The target is a nuclear transport factor 2 family protein from Maritalea, or possibly one domain of it. Its site combines a helix near the start of the chain with a nearby strand and the loop leading into that strand.

Target sequence: MSMRMHQTLLDLERAILAPNNRANTDFLMNMLTSDFLEVGASGTRYTRANIIEHLREKPGFDGPRSIENFFAKQLSEDTWIVNYRIPETSTQRTSIWQKRGGEWKMRFHQGTVEQKNKALSH

The binder is a nanobody of 123 residues, and it starts as: QVQLVESGGGLVQAGGSLRLSCAASGSISNIESQGWYRQAPGKERELVAAIYSGGSTDYADSVKGRFTISRDNAKNTVYLQMNSLKPEDTAVYYCNFQLVYKGKNYFRIKNYWGKGTPVTVSS

Computed backbone of the complex, before any changes:
Amino acid sequence: MSMRMHQTLLDLERAILAPNNRANTDFLMNMLTSDFLEVGASGTRYTRANIIEHLREKPGFDGPRSIENFFAKQLSEDTWIVNYRIPETSTQRTSIWQKRGGEWKMRFHQGTVEQKNKALSH
Amino acid sequence: QVQLVESGGGLVQAGGSLRLSCAASGSISNIESQGWYRQAPGKERELVAAIYSGGSTDYADSVKGRFTISRDNAKNTVYLQMNSLKPEDTAVYYCNFQLVYKGKNYFRIKNYWGKGTPVTVSS
Repeated sequence: MSMRMHQTLLDLERAILAPNNRANTDFLMNMLTSDFLEVGASGTRYTRANIIEHLREKPGFDGPRSIENFFAKQLSEDTWIVNYRIPETSTQRTSIWQKRGGEWKMRFHQGTVEQKNKALSH
Repeated sequence: QVQLVESGGGLVQAGGSLRLSCAASGSISNIESQGWYRQAPGKERELVAAIYSGGSTDYADSVKGRFTISRDNAKNTVYLQMNSLKPEDTAVYYCNFQLVYKGKNYFRIKNYWGKGTPVTVSS
């Protein structure tokens, strides 16, 4: 059901963006695959283990984060790619979700800072 | 092309009430959510209330018990009943519709925003 998947993936992304969940080790262990990889908007690479450790030290209470232009496409029966924008940080986000053990888990996340034409035209 | 038109804003005394309306142009059948946001001068836009396609609602803590969101699906219109208004409710109120566009193996959710309706609550 395509309508159920858009609600499922959107709710999952919102849950991972929530500050309380980002500080919750048990939540993240259940939501991220064991081979999870993130490339942060700064370019820093994180595994599941070290993103969890990083977020416990700096849980990121930057205020609310909205999701704009949410796009999702099925790549296979058990795999979806997601793209959206977070306006508060001016970043584009890409996630890959995989179904493992009957549950959807995040396999990959990348943040990319949007570039302004002014930086390129001086 | 979806265009949203807000109405119902204005000047009101503290303790008073206002009812905001937001109507979408055209025939729309793919609404995922409808909501109201507000922005006071010098502040970020914040969620006030939302209603989802399944009928569930969300409210900001600051408005719970005072504001009520409702909708008329036949008219593609969302409403915000604002009771017991306080000076801190002063802001420009924006309506938002989220529409789901689906293809065979993909979906996209697009946000549409109204131009805003000012609300001023005087003491």

Numbering runs sequentially along each chain, without an antibody scheme. All structures and outcomes here are computed, not measured. Each round makes one or two swaps in the baseline, the best binder so far, and is compared with it.

Round 1. Binder F107, in CDR3, nestles among target M5, H6, L9, F70, A72 and W80, and forms a backbone hydrogen bond with A72. What does F107A do?

Result: The swap is predicted to weaken binding greatly, and no reliable pose emerges. Alanine keeps the backbone groups but probably leaves a largely hydrophobic pocket empty.

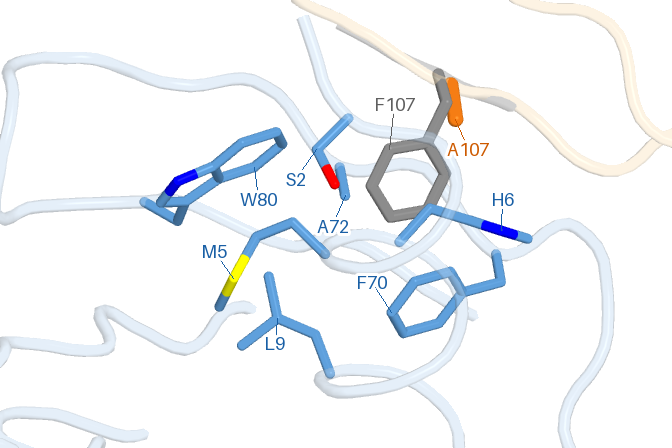
F107A near target M5, H6, L9, F70, A72 and W80, with the old side chain gray, the new one orange and target residues blue. The close-ups each come from a single predicted structure, whose polar contacts are dashed; a bond that most other predictions lack is treated as absent in the text.

Round 2. Binder Y106, in CDR3, lies against target F71 and K73. How does Y106I fare?

Result: Predicted binding weakens, and the binder's placement becomes uncertain. Isoleucine is hydrophobic, but it may lack the flat face needed to cover a phenyl ring and a lysine chain.

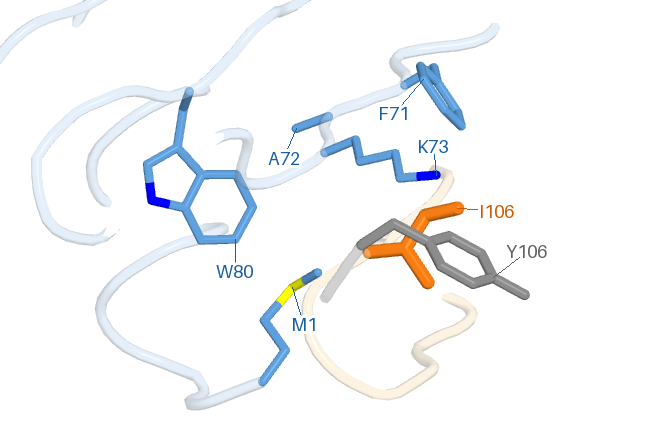
Y106I beside target F71, A72 and K73.

Round 3. Binder N105, in CDR3, makes a backbone-to-backbone hydrogen bond with target Q74. What follows from N105L?

Result: Binding is predicted to weaken sharply, with no dependable pose. A backbone contact alone does not explain this. Asparagine readily adopts turn conformations, so it may help shape the loop.

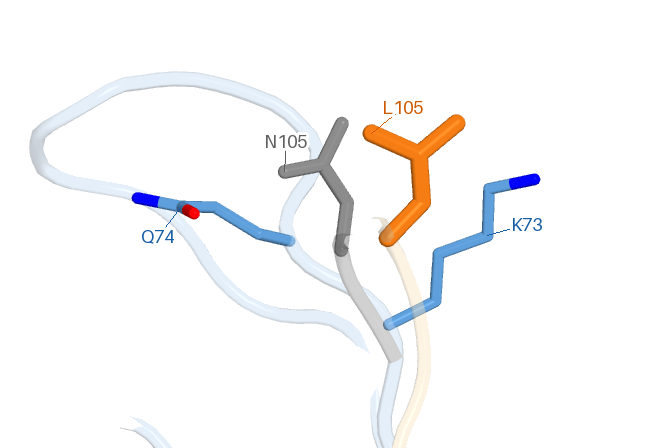
N105L, laid onto the earlier pose, near target K73 and Q74.

Round 4. Binder S33, in CDR1, has no consistent target contact, while I109, in CDR3, touches target L10 and F70 and bonds to the F70 backbone. What about S33T+I109V?

Result: The pair is predicted to strengthen binding and becomes the baseline. T33 hydrogen-bonds to target R14, and V109 keeps both F70 contacts but no longer reaches L10. The new bond or the smaller side chain could be responsible, as neither swap is tested alone.

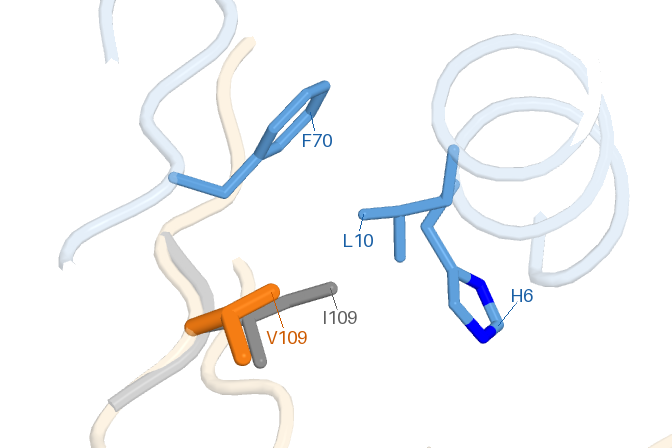
I109V beside target H6, L10 and F70.

Round 5. Binder N105 pairs with the backbone of target Q74, and Y106 rests on target F71 and K73. What does N105E+Y106E do?

Result: Predicted binding weakens greatly, and no trustworthy pose remains. Glutamate might attract target K73, but any such benefit seems too small to offset losing the ring, the asparagine or both.

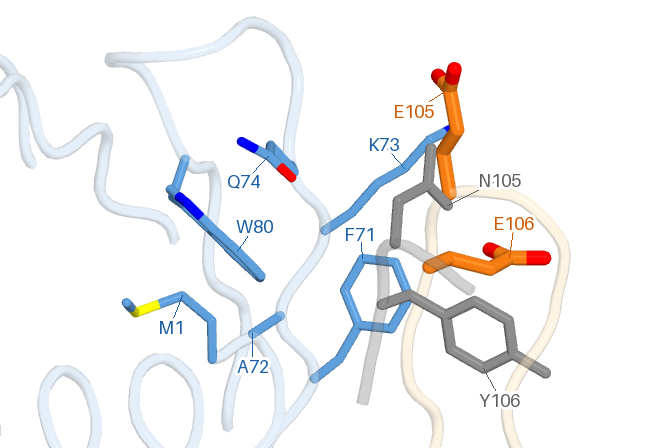
N105E+Y106E near target F71, K73 and Q74.

Round 6. Binder Y106 and R108, both in CDR3, share target F71, and Y106 also touches K73. How does Y106G+R108K compare?

Result: This pair is predicted to weaken binding severely, leaving the pose unresolved. Glycine removes the ring and may loosen the loop, while lysine keeps the charge but lacks arginine's flat tip. Their effects cannot be separated.

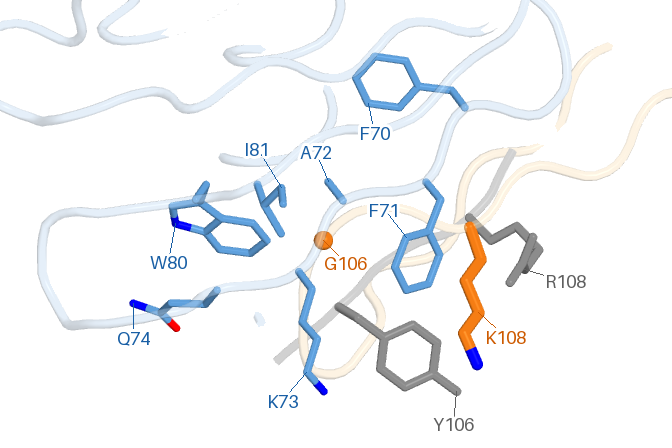
Y106G+R108K, laid onto the earlier pose, near target F71 and K73.

Round 7. Binder N105 meets target Q74 backbone to backbone. What happens with N105D?

Result: The swap is predicted to weaken binding, though less drastically than leucine, and the pose is uncertain. Aspartate may preserve some of the turn geometry, yet a neutral amide appears to suit this position better.

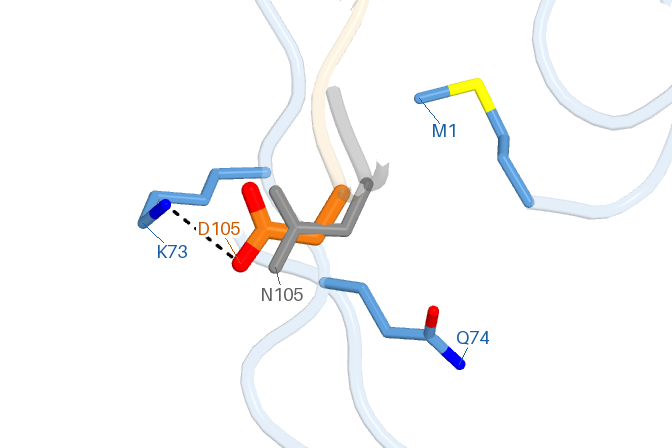
N105D near target K73 and Q74.

Round 8. Binder F107 occupies the pocket between the target's helix and its F70, A72 and W80. What is the effect of F107Q?

Result: Predicted binding weakens drastically, without a settled pose. Glutamine offers more bulk than alanine, but its polar amide is probably costly to bury here.

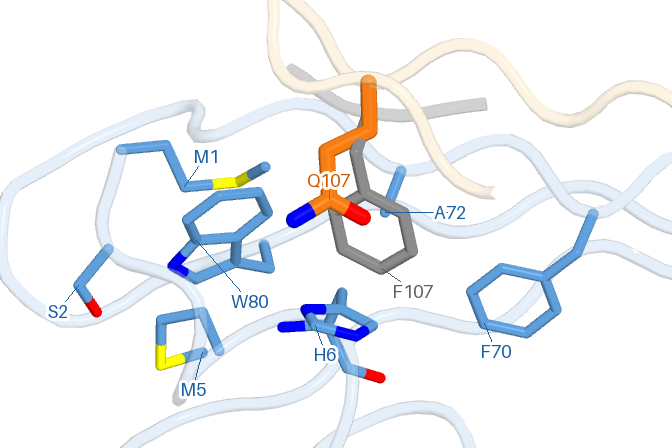
F107Q, laid onto the earlier pose, near target M5, H6, F70, A72 and W80.

Round 9. Binder Y106 covers target F71 and K73. How does Y106P fare?

Result: Proline is predicted to weaken binding greatly, and no convincing placement is found. Besides removing the aromatic face, it may distort the backbone between binder residues 105 and 107, both of which pair with the target strand.

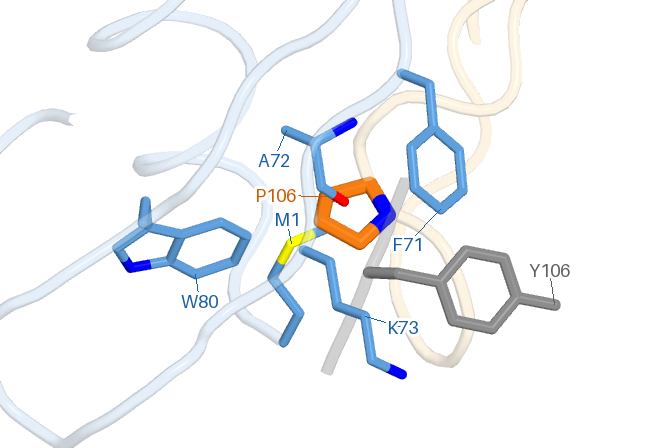
Y106P, laid onto the earlier pose, near target F71, A72 and K73.

Round 10. Binder Y52, in CDR2, leans on target R14, and V109 touches target F70 and bonds to its backbone. What does Y52N+V109T do?

Result: Together they are predicted to weaken binding sharply, with no reliable pose. Both make the surface more polar, and asparagine cannot cover an arginine as a ring can. This round alone cannot say which matters.

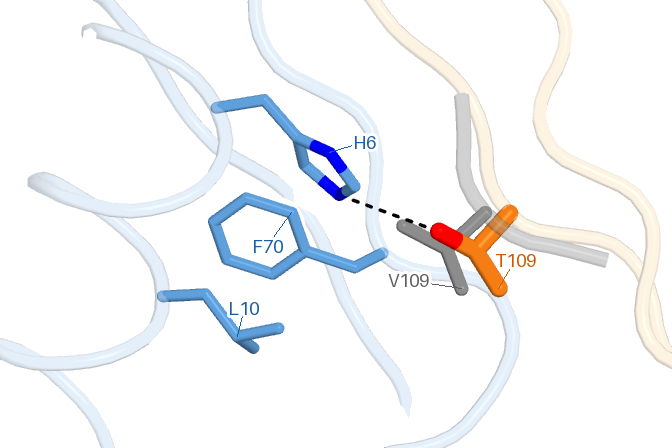
V109T beside target H6, L10 and F70.

Round 11. Binder N111, in CDR3, only grazes target I67, E68 and N69. What comes of N111D?

Result: Predicted binding strengthens, and the swap joins the baseline. D111 hydrogen-bonds to the backbone of target N69, while binder K102 loses contact with target M3. A carboxylate is a good hydrogen-bond acceptor, which may help anchor this end of the loop.

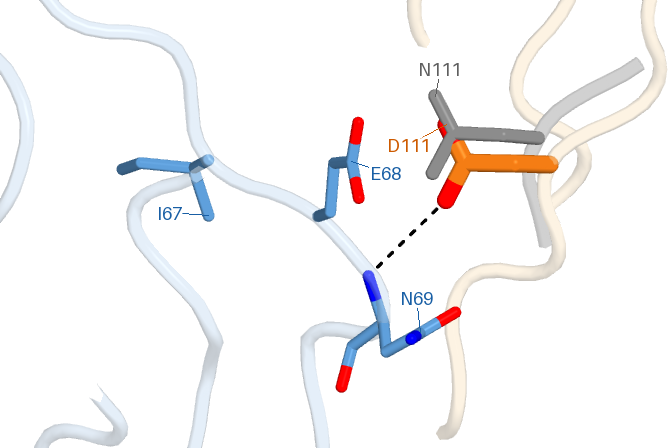
N111D beside target I67, E68 and N69.

Round 12. Binder E32, in CDR1, hydrogen-bonded to target H6 in the starting design and now touches target L10 and forms a salt bridge with R14. What about E32D?

Result: The shorter acid is predicted to weaken binding. D32 keeps the salt bridge but loses L10, suggesting that glutamate's extra methylene provides useful packing in this baseline.

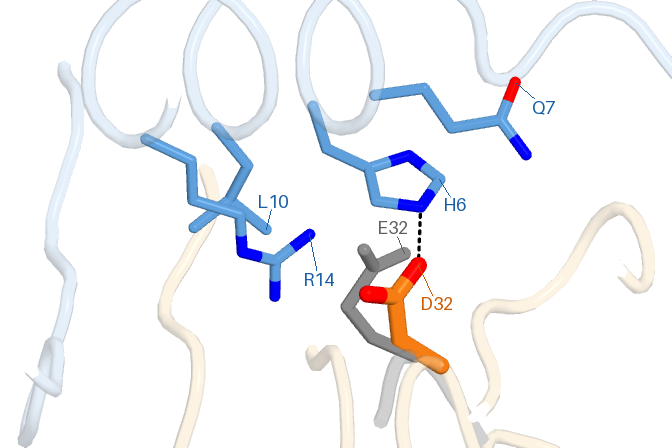
E32D near target L10 and R14.

Round 13. Binder V109 sits against target F70 and pairs with its backbone. What does V109T do by itself?

Result: It is predicted to strengthen binding and is carried forward. T109 keeps both contacts and adds a side-chain hydrogen bond to the F70 backbone, although binder D111 loses its bond to target N69. Threonine probably gains by adding a hydroxyl within valine's shape. This points to Y52N as the problem in round 10, though that baseline lacked N111D.

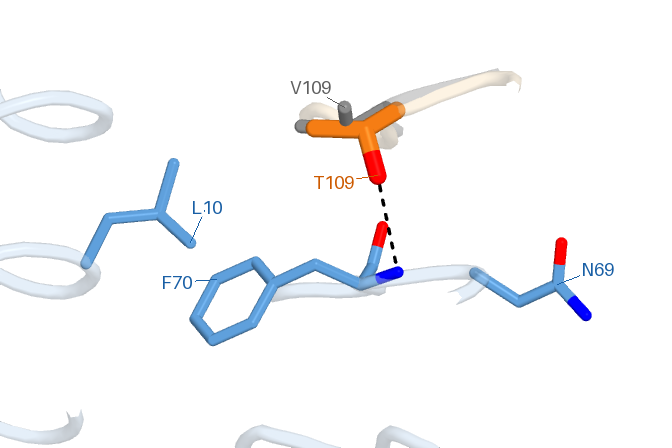
V109T beside target L10, N69 and F70.

Round 14. Binder T109 touches target F70 and bonds to its backbone through both main chain and side chain. How does T109I compare?

Result: Restoring the starting residue is predicted to weaken binding greatly. I109 regains target L10 and keeps the F70 packing and backbone pairing, but loses the side-chain bond. Binder D111 touches target E68 and bonds to N69 again, and binder E32 is no longer close to the like-charged target D11. The hydroxyl and compact size seem to outweigh these gains, though the contacts hardly explain so large a drop.

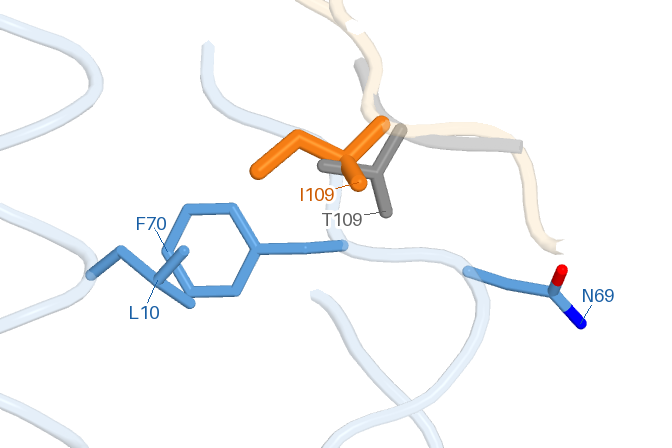
T109I beside target L10, N69 and F70.

Round 15. Binder D58, in CDR2, rests against target P64. What follows from D58N?

Result: Binding is predicted to weaken. The binder takes a different pose, in which N58 has no lasting target contact. Why removing the charge has this effect is unclear from the contacts.

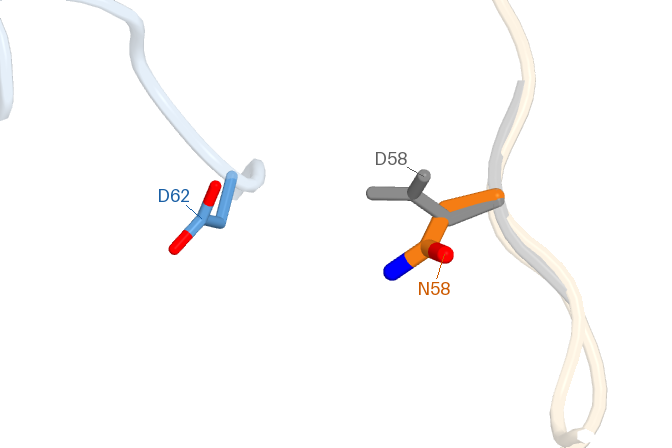
D58N near target D62, with the old binder laid onto the new pose.

Round 16. Binder Y59, in CDR2, just brushes target P64, and F107 fills its pocket, which now also includes target M1. What does Y59A+F107L do?

Result: Predicted binding weakens severely, and the pose cannot be trusted. The earlier swaps at 107 make the lost phenyl ring the likelier cause, but Y59A could also disturb the nanobody's fold.

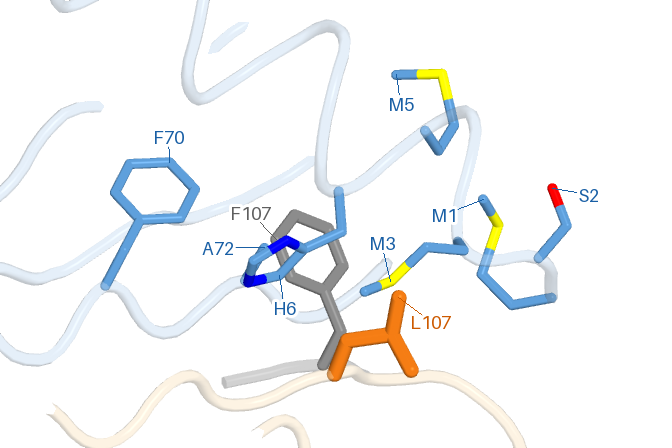
F107L near target M1, M5, H6, F70 and A72.

Round 17. Binder E32 touches target L10, forms a salt bridge with R14 and lies near the like-charged D11, while binder G54, in CDR2, skims target Q7. How does E32D+G54N fare?

Result: Predicted binding is essentially unchanged, so the baseline stays. D32 keeps only the salt bridge, and N54 lightly touches target D11. Relief from repulsion may offset the lost packing, but both G54N and the baseline differ from round 12, so the cause is uncertain.

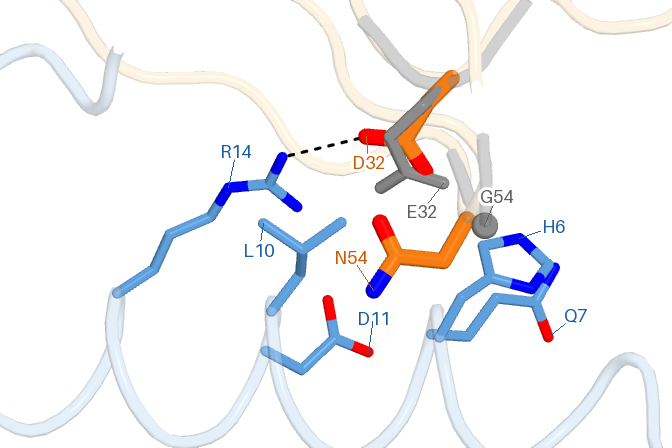
E32D+G54N near target Q7, L10, D11 and R14.

The best design is the one from round 13, which carries S33T, I109T and N111D. It is predicted to bind far more strongly than the start, with moderate confidence in the modelled interface.

Final sequence: QVQLVESGGGLVQAGGSLRLSCAASGSISNIETQGWYRQAPGKERELVAAIYSGGSTDYADSVKGRFTISRDNAKNTVYLQMNSLKPEDTAVYYCNFQLVYKGKNYFRTKDYWGKGTPVTVSS

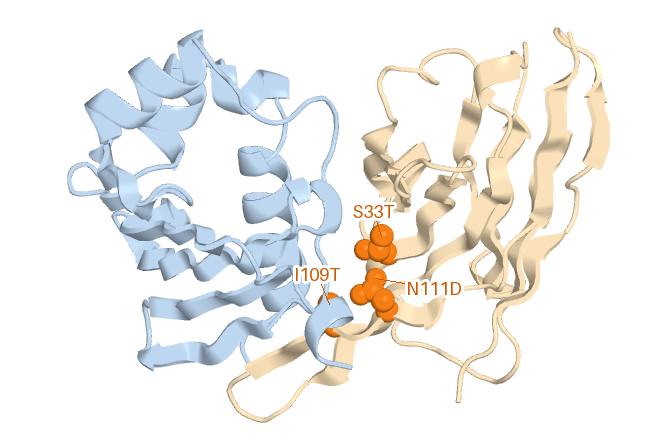
The final complex, with the target pale blue, the binder pale orange and side chains that differ from the start as orange spheres.

The predictions favor a CDR3 that pairs with the backbone of target F70, A72 and Q74. Along it, the binder does best with asparagine at 105, tyrosine at 106 over target F71 and K73, phenylalanine at 107 in the pocket, and a compact, hydroxyl-bearing threonine at 109. Aspartate is favored at 111, although its final position near the like-charged target E68 leaves the reason open.

Around target R14, the favored binder offers an acid at 32, threonine at 33 and tyrosine at 52, with the last two supported only by paired swaps. Aspartate at 58 is preferred beside target P64. The changes to avoid are removing the rings at 106 and 107, replacing N105 with leucine or an acid, returning to isoleucine at 109, and neutralizing D58.